# A nanobody against a Bartonella phage-related protein

The surface this nanobody covered was mostly helical, with nonpolar patches lying among acidic side chains. It belonged to a phage-related protein from Bartonella, possibly a single domain of it.

The target sequence: MIDYFFFPEKITQQAPVEFAIPVFDLRVYCKEISASVVPDMKKEVYQHCFNLESEAYFAIREMWDRLSDSAKKRCLTMVRPGDGNYFLLRDCFLNEQENKKGKIRNYF

The starting nanobody: QVQLQESGGGLVQAGGSLTLSCAVSGLTLSIIAVGWFRQAPGKEREFVAAIAWEGGLTYYTDSVKGRFTISRDNAKNTVFLQMNSLKPEDTAVYYCAASRGPRGLLLQNEEDASYWGQGTQVTVSS

The predicted pose of the binder on its target:
Amino acid sequence: MIDYFFFPEKITQQAPVEFAIPVFDLRVYCKEISASVVPDMKKEVYQHCFNLESEAYFAIREMWDRLSDSAKKRCLTMVRPGDGNYFLLRDCFLNEQENKKGKIRNYF
Amino acid sequence: QVQLQESGGGLVQAGGSLTLSCAVSGLTLSIIAVGWFRQAPGKEREFVAAIAWEGGLTYYTDSVKGRFTISRDNAKNTVFLQMNSLKPEDTAVYYCAASRGPRGLLLQNEEDASYWGQGTQVTVSS
């Protein structure tokens, strides 16, 4: 179920351009991640995945309003729903903020 | 980007011990797990052990359980593989590897690695 498409619910001014934080189903995602793991480790891997993703989600929520539209567009395009997760999305946004604040040359 | 630099390989007699180190530098926030693979002469590269970058969850292949210990020094961004009770069949080039997505949380398969070190030779004489 996709809840973060750009469509108006009851507000006429949201149609042109508004990015939303993706809604990833962490239970499905982390179940998929843990499926390839030996039986003894499945529960622990699932929980670790869920915790990592939850922490990343809240980090994204905290920074969201400070991110530029170009950063949102670039990172959301690079992280796909099936392969995308909040961890990689947060990482993309953190890299965008470092480039913006620290000047490009600081990474060399 | 992310660089992995291995050290600690060498020649050791059967029953001996070695510690391998993997120094991790660059954009370490991109990393979810670090681990070790090895490739013996004439064989395919195989998983040895991995540790989650955060939280310390560890996983080992069956043939090294109880003999090898993987750990991380957070202050140095360094992962260690302590190898005890070494056997001639442990002879291989050991590679450090790192994953950047939750699919590689245990780093069990080569396909989960996004970054590789250069390899360090371990030779166990009988």

Numbering ran sequentially along each chain, with no antibody scheme. At the outset, the binder's CDR1 lay by target D91 and L94, CDR2 covered the stretch from V38 to H48, and CDR3 reached from Y29 and E32 across to D91. Every structure and outcome here came from computation, and none was tested at the bench. Each swap changed the binder and was judged against the current lead, initially the starting design.

## R100V

We began with R100V, which loosened the predicted grip on the target. In CDR3, R100 had formed a salt bridge with target D91. Valine had no charge to offer, and the variant could not be placed reliably.

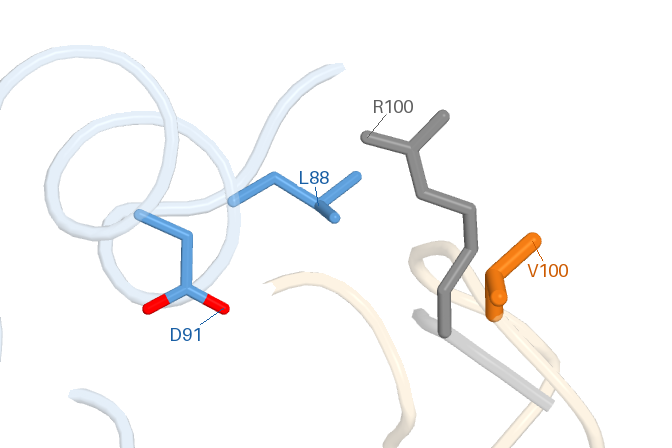
R100V beside target L88 and D91, with the old side chain gray, the new one orange and target residues blue. Each close-up shows one of several predicted models, with close polar atoms joined by dashes; the text counts only contacts that most of the models share.

## R103W

The R103W swap reduced predicted affinity. This second CDR3 arginine had paired with target E32 and rested against I33. Tryptophan kept bulk but gave up charge and flexibility, and its binding geometry was uncertain.

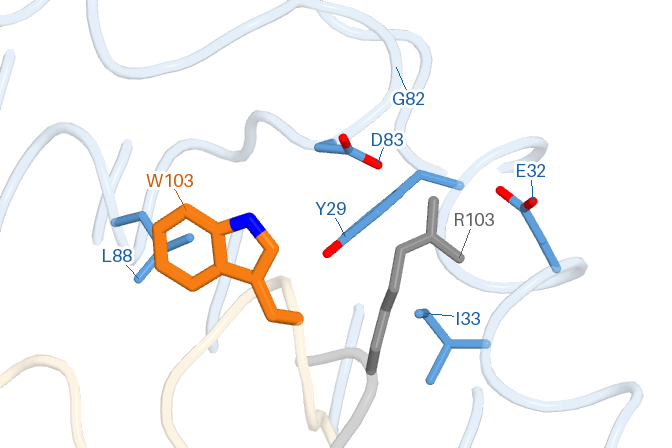
R103W laid onto the earlier pose, near target Y29, E32 and I33.

## L29S

The affinity computed for L29S roughly equalled that of the current lead. In CDR1, leucine had leaned on target L94, whereas serine only grazed F87, R90, D91 and L94. Apparently the leucine had contributed little, and the starting design stayed ahead by default.

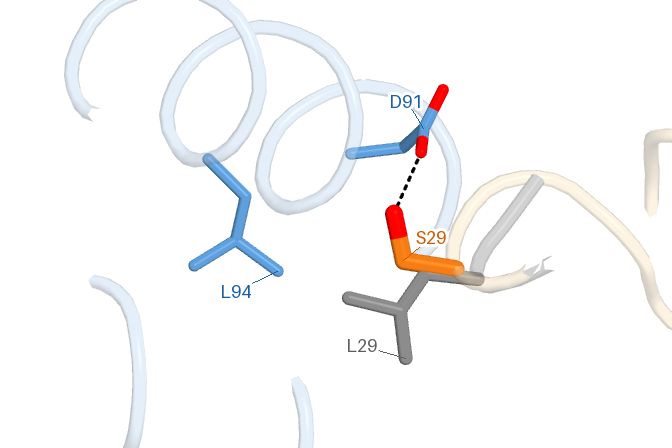
L29S beside target D91 and L94.

## I31Y

With I31Y, predicted affinity was lost. This CDR1 isoleucine had only brushed target F87. The much larger tyrosine may have been hard to accommodate, but no dependable pose emerged to show it.

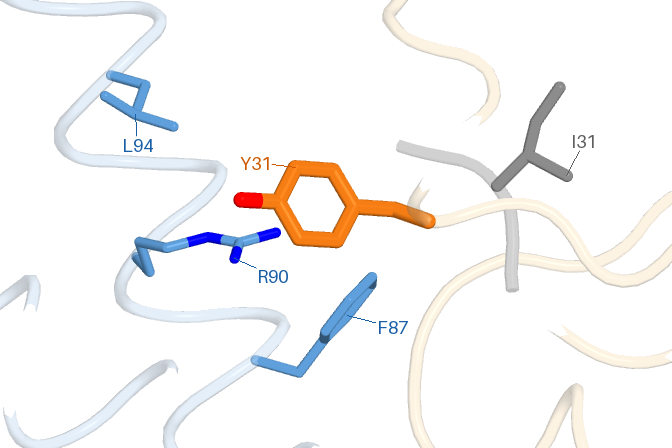
I31Y laid onto the earlier pose, near target F87, R90 and L94.

## R103T

Changing the binder by R103T weakened its modelled hold. Threonine was neutral and probably too short to replace arginine's contacts with target E32 and I33, though the complex was left unsettled.

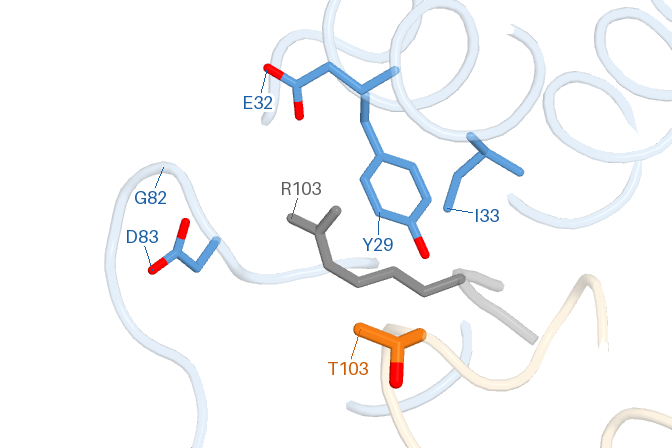
R103T near target Y29, E32 and I33.

## R100F

The R100F swap lowered predicted affinity and gave no trustworthy pose. Like valine, phenylalanine could not form the salt bridge to target D91. That both a small and a large nonpolar residue fell short suggested that the charge mattered.

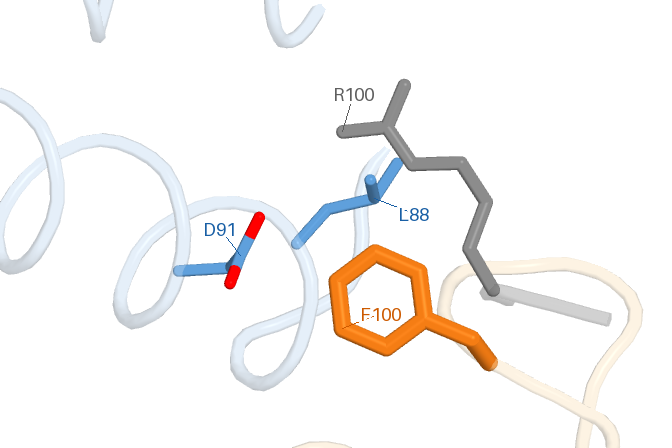
R100F beside target L88 and D91.

## I31V

The expected affinity of I31V was about level with the current lead's, and the swap was not kept. Trimming a side chain that scarcely met target F87 plausibly cost little, although this variant's placement was also doubtful.

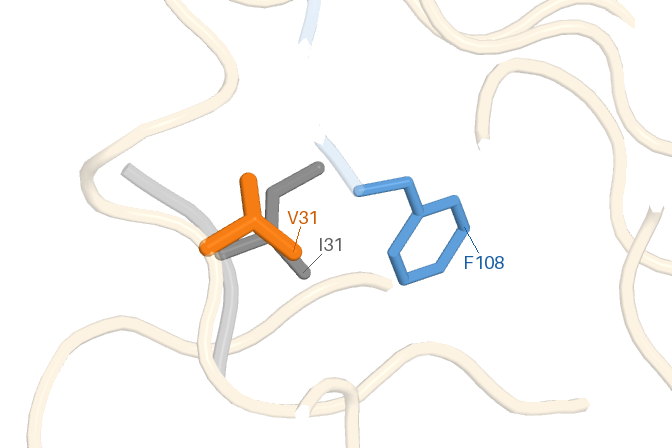
I31V with target F108.

## R103N

As a result of R103N, predicted affinity fell. Asparagine could donate hydrogen bonds, but lacked the charge and length that arginine had brought to target E32 and I33. Its contacts could not be assigned with confidence.

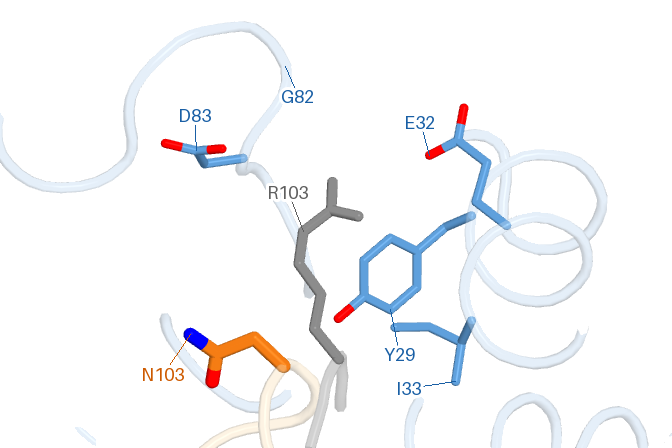
R103N near target Y29, E32 and I33.

## R103Y

R103Y slackened the computed grip, again without a firm pose. Neither aromatic nor small polar residues had now matched arginine by target E32 and I33, which pointed to a preference for a long, flexible, positive side chain.

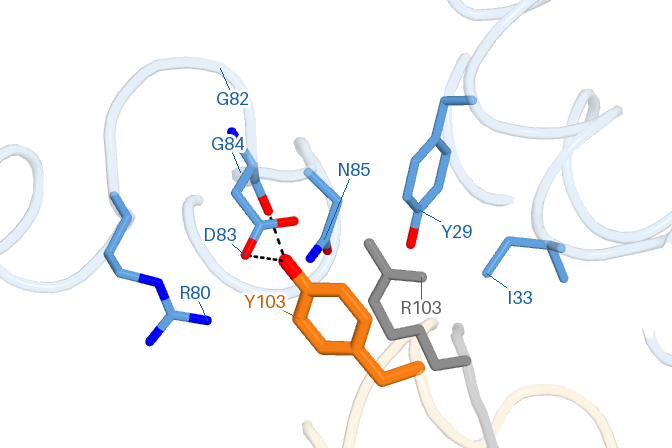
R103Y near target Y29, I33 and N85.

## G101D

The G101D swap enhanced predicted affinity. In CDR3, glycine had lain at the edge of target L88, and aspartate made only glancing contact with Y29 and L88. Those contacts did not explain the gain, though replacing glycine may have steadied the loop. This variant became the current lead.

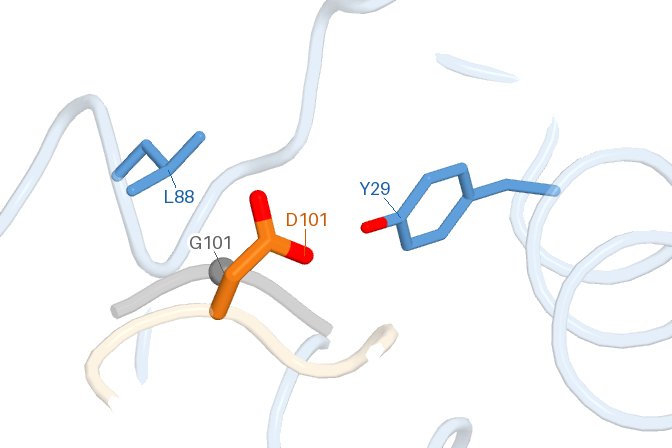
G101D beside target Y29 and L88.

## L106Q

The affinity predicted for L106Q trailed far behind that of the current lead, which now carried D101. In CDR3, L106 had nestled against target V37, M41 and V45. A polar amide probably suited that greasy patch poorly, and no convincing complex was found.

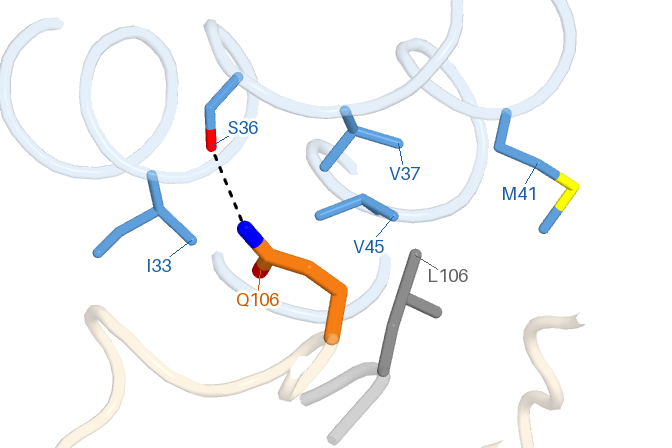
L106Q near target V37, M41 and V45.

## L106M

With L106M, a great deal of predicted affinity was lost, and the pose was unreliable. Methionine was nonpolar too, so polarity alone could not account for both results. Target V37, M41 and V45 seemed to favor leucine's compact, branched shape.

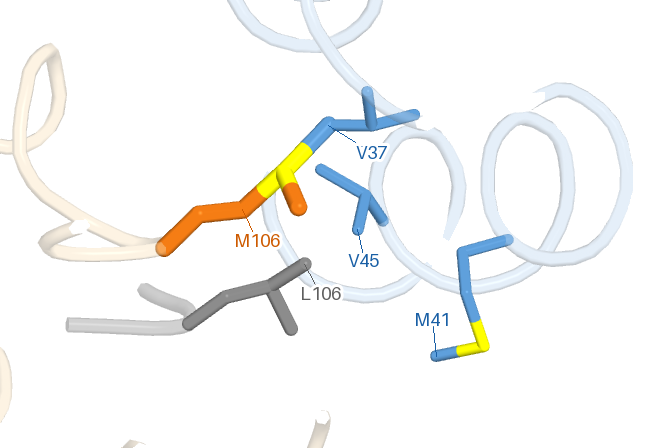
L106M beside target V37, M41 and V45.

## E54S

E54S left the modelled grip much as it was, so the current lead stood. Both glutamate and serine at this CDR2 position hydrogen-bonded to target H48 through the backbone, which likely explained why the side chain mattered little.

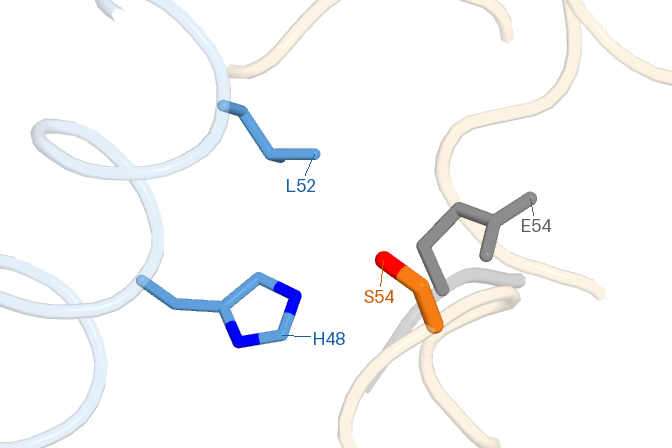
E54S beside target H48 and L52.

## L29W

The L29W swap greatly enhanced predicted affinity. In the current lead, leucine had made a backbone hydrogen bond to target R90 and touched L94. Tryptophan kept that bond, added hydrogen bonds to D91 and N95, and lay against D91, L94 and E98.

Its broad ring, with a polar NH, apparently suited this partly greasy, partly polar stretch of helix. G101D/L29W became the current lead.

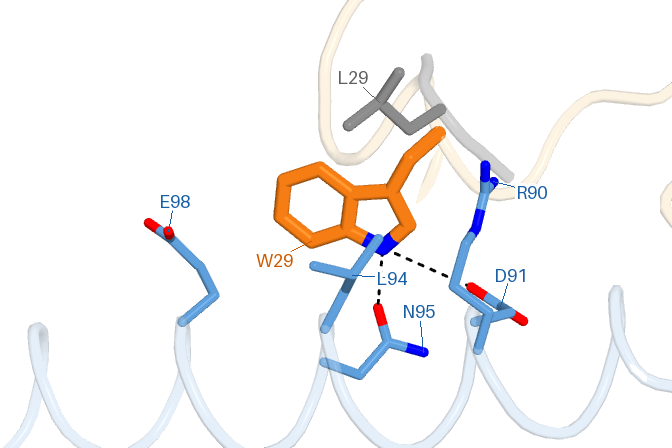
L29W beside target R90, D91, L94, N95 and E98.

## L57R

The affinity computed for L57R fell far short of the current lead's. In CDR2, leucine had packed against target M41, E44 and H48. Arginine might in principle have paired with E44, but no credible pose appeared; losing the snug nonpolar fit probably counted for more.

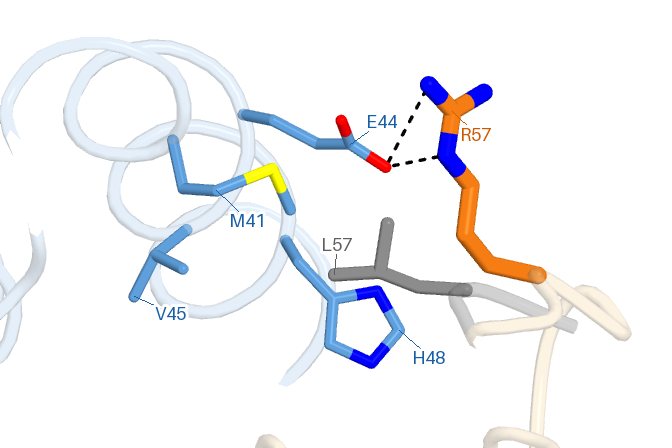
L57R near target M41, E44, V45 and H48.

## W29S

As a result of W29S, predicted affinity dropped sharply. Of tryptophan's contacts, serine retained only the backbone hydrogen bond to target R90, and neighboring binder S30 lost its hydrogen bond to D91. Serine had been a harmless replacement for leucine, but here there was evidently much more to lose.

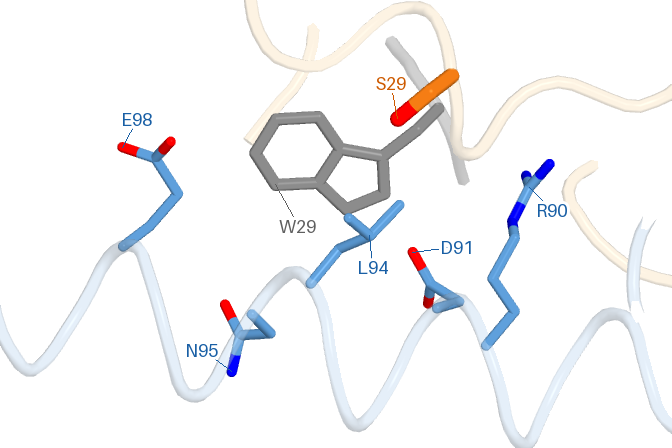
W29S beside target R90, D91, L94, N95 and E98.

## W29R

W29R loosened the predicted grip, though less severely than serine had. Arginine kept the backbone bond to target R90, packed against L94, hydrogen-bonded to that residue's backbone and formed a salt bridge with E98. These seemed not to make up for the lost ring and its bonds to D91 and N95, and tryptophan stayed.

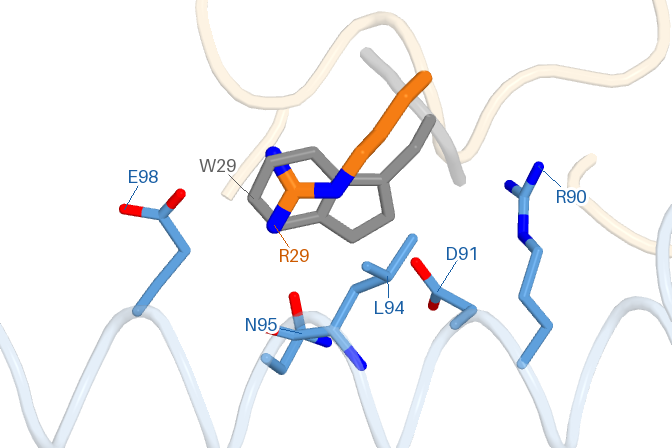
W29R beside target R90, D91, L94, N95 and E98.

## What this target wanted from a binder

The best design was G101D/L29W, predicted to bind far better than the start, with an interface modelled at moderate confidence.

Its sequence: QVQLQESGGGLVQAGGSLTLSCAVSGLTWSIIAVGWFRQAPGKEREFVAAIAWEGGLTYYTDSVKGRFTISRDNAKNTVFLQMNSLKPEDTAVYYCAASRDPRGLLLQNEEDASYWGQGTQVTVSS

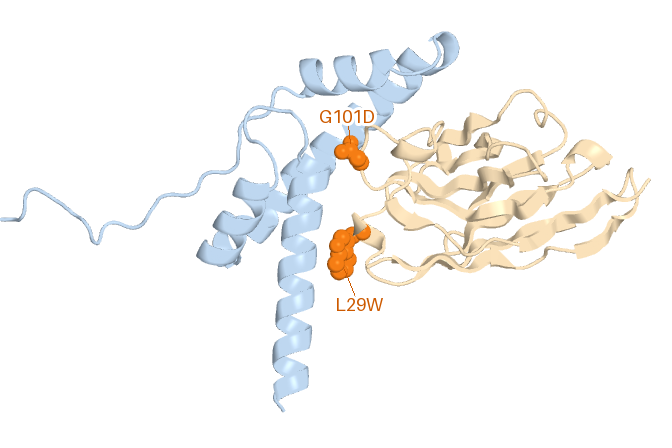
The final complex, with the target pale blue, the binder pale orange and the changed side chains W29 and D101 as orange spheres.

The predictions favored tryptophan at binder position 29, spread along the target helix from R90 to E98, with S30 and R100 both engaging target D91. They favored leucine at binder positions 57 and 106, on either side of target M41. Aspartate was preferred to glycine at 101, for reasons the contacts left open. Arginine remained the choice at 103, although the final model showed it only packing on target I33, so its salt bridge to E32 may not have been the whole story.

Binder I32, A52, Y59, P102 and L105 also lined the interface but were never varied. Position 54 accepted serine, and position 31 appeared to accept valine. The predictions argued against tyrosine at 31, neutral replacements for either CDR3 arginine, and giving up W29. They weighed especially heavily against serine in place of that tryptophan, arginine at 57, and glutamine or even methionine at 106.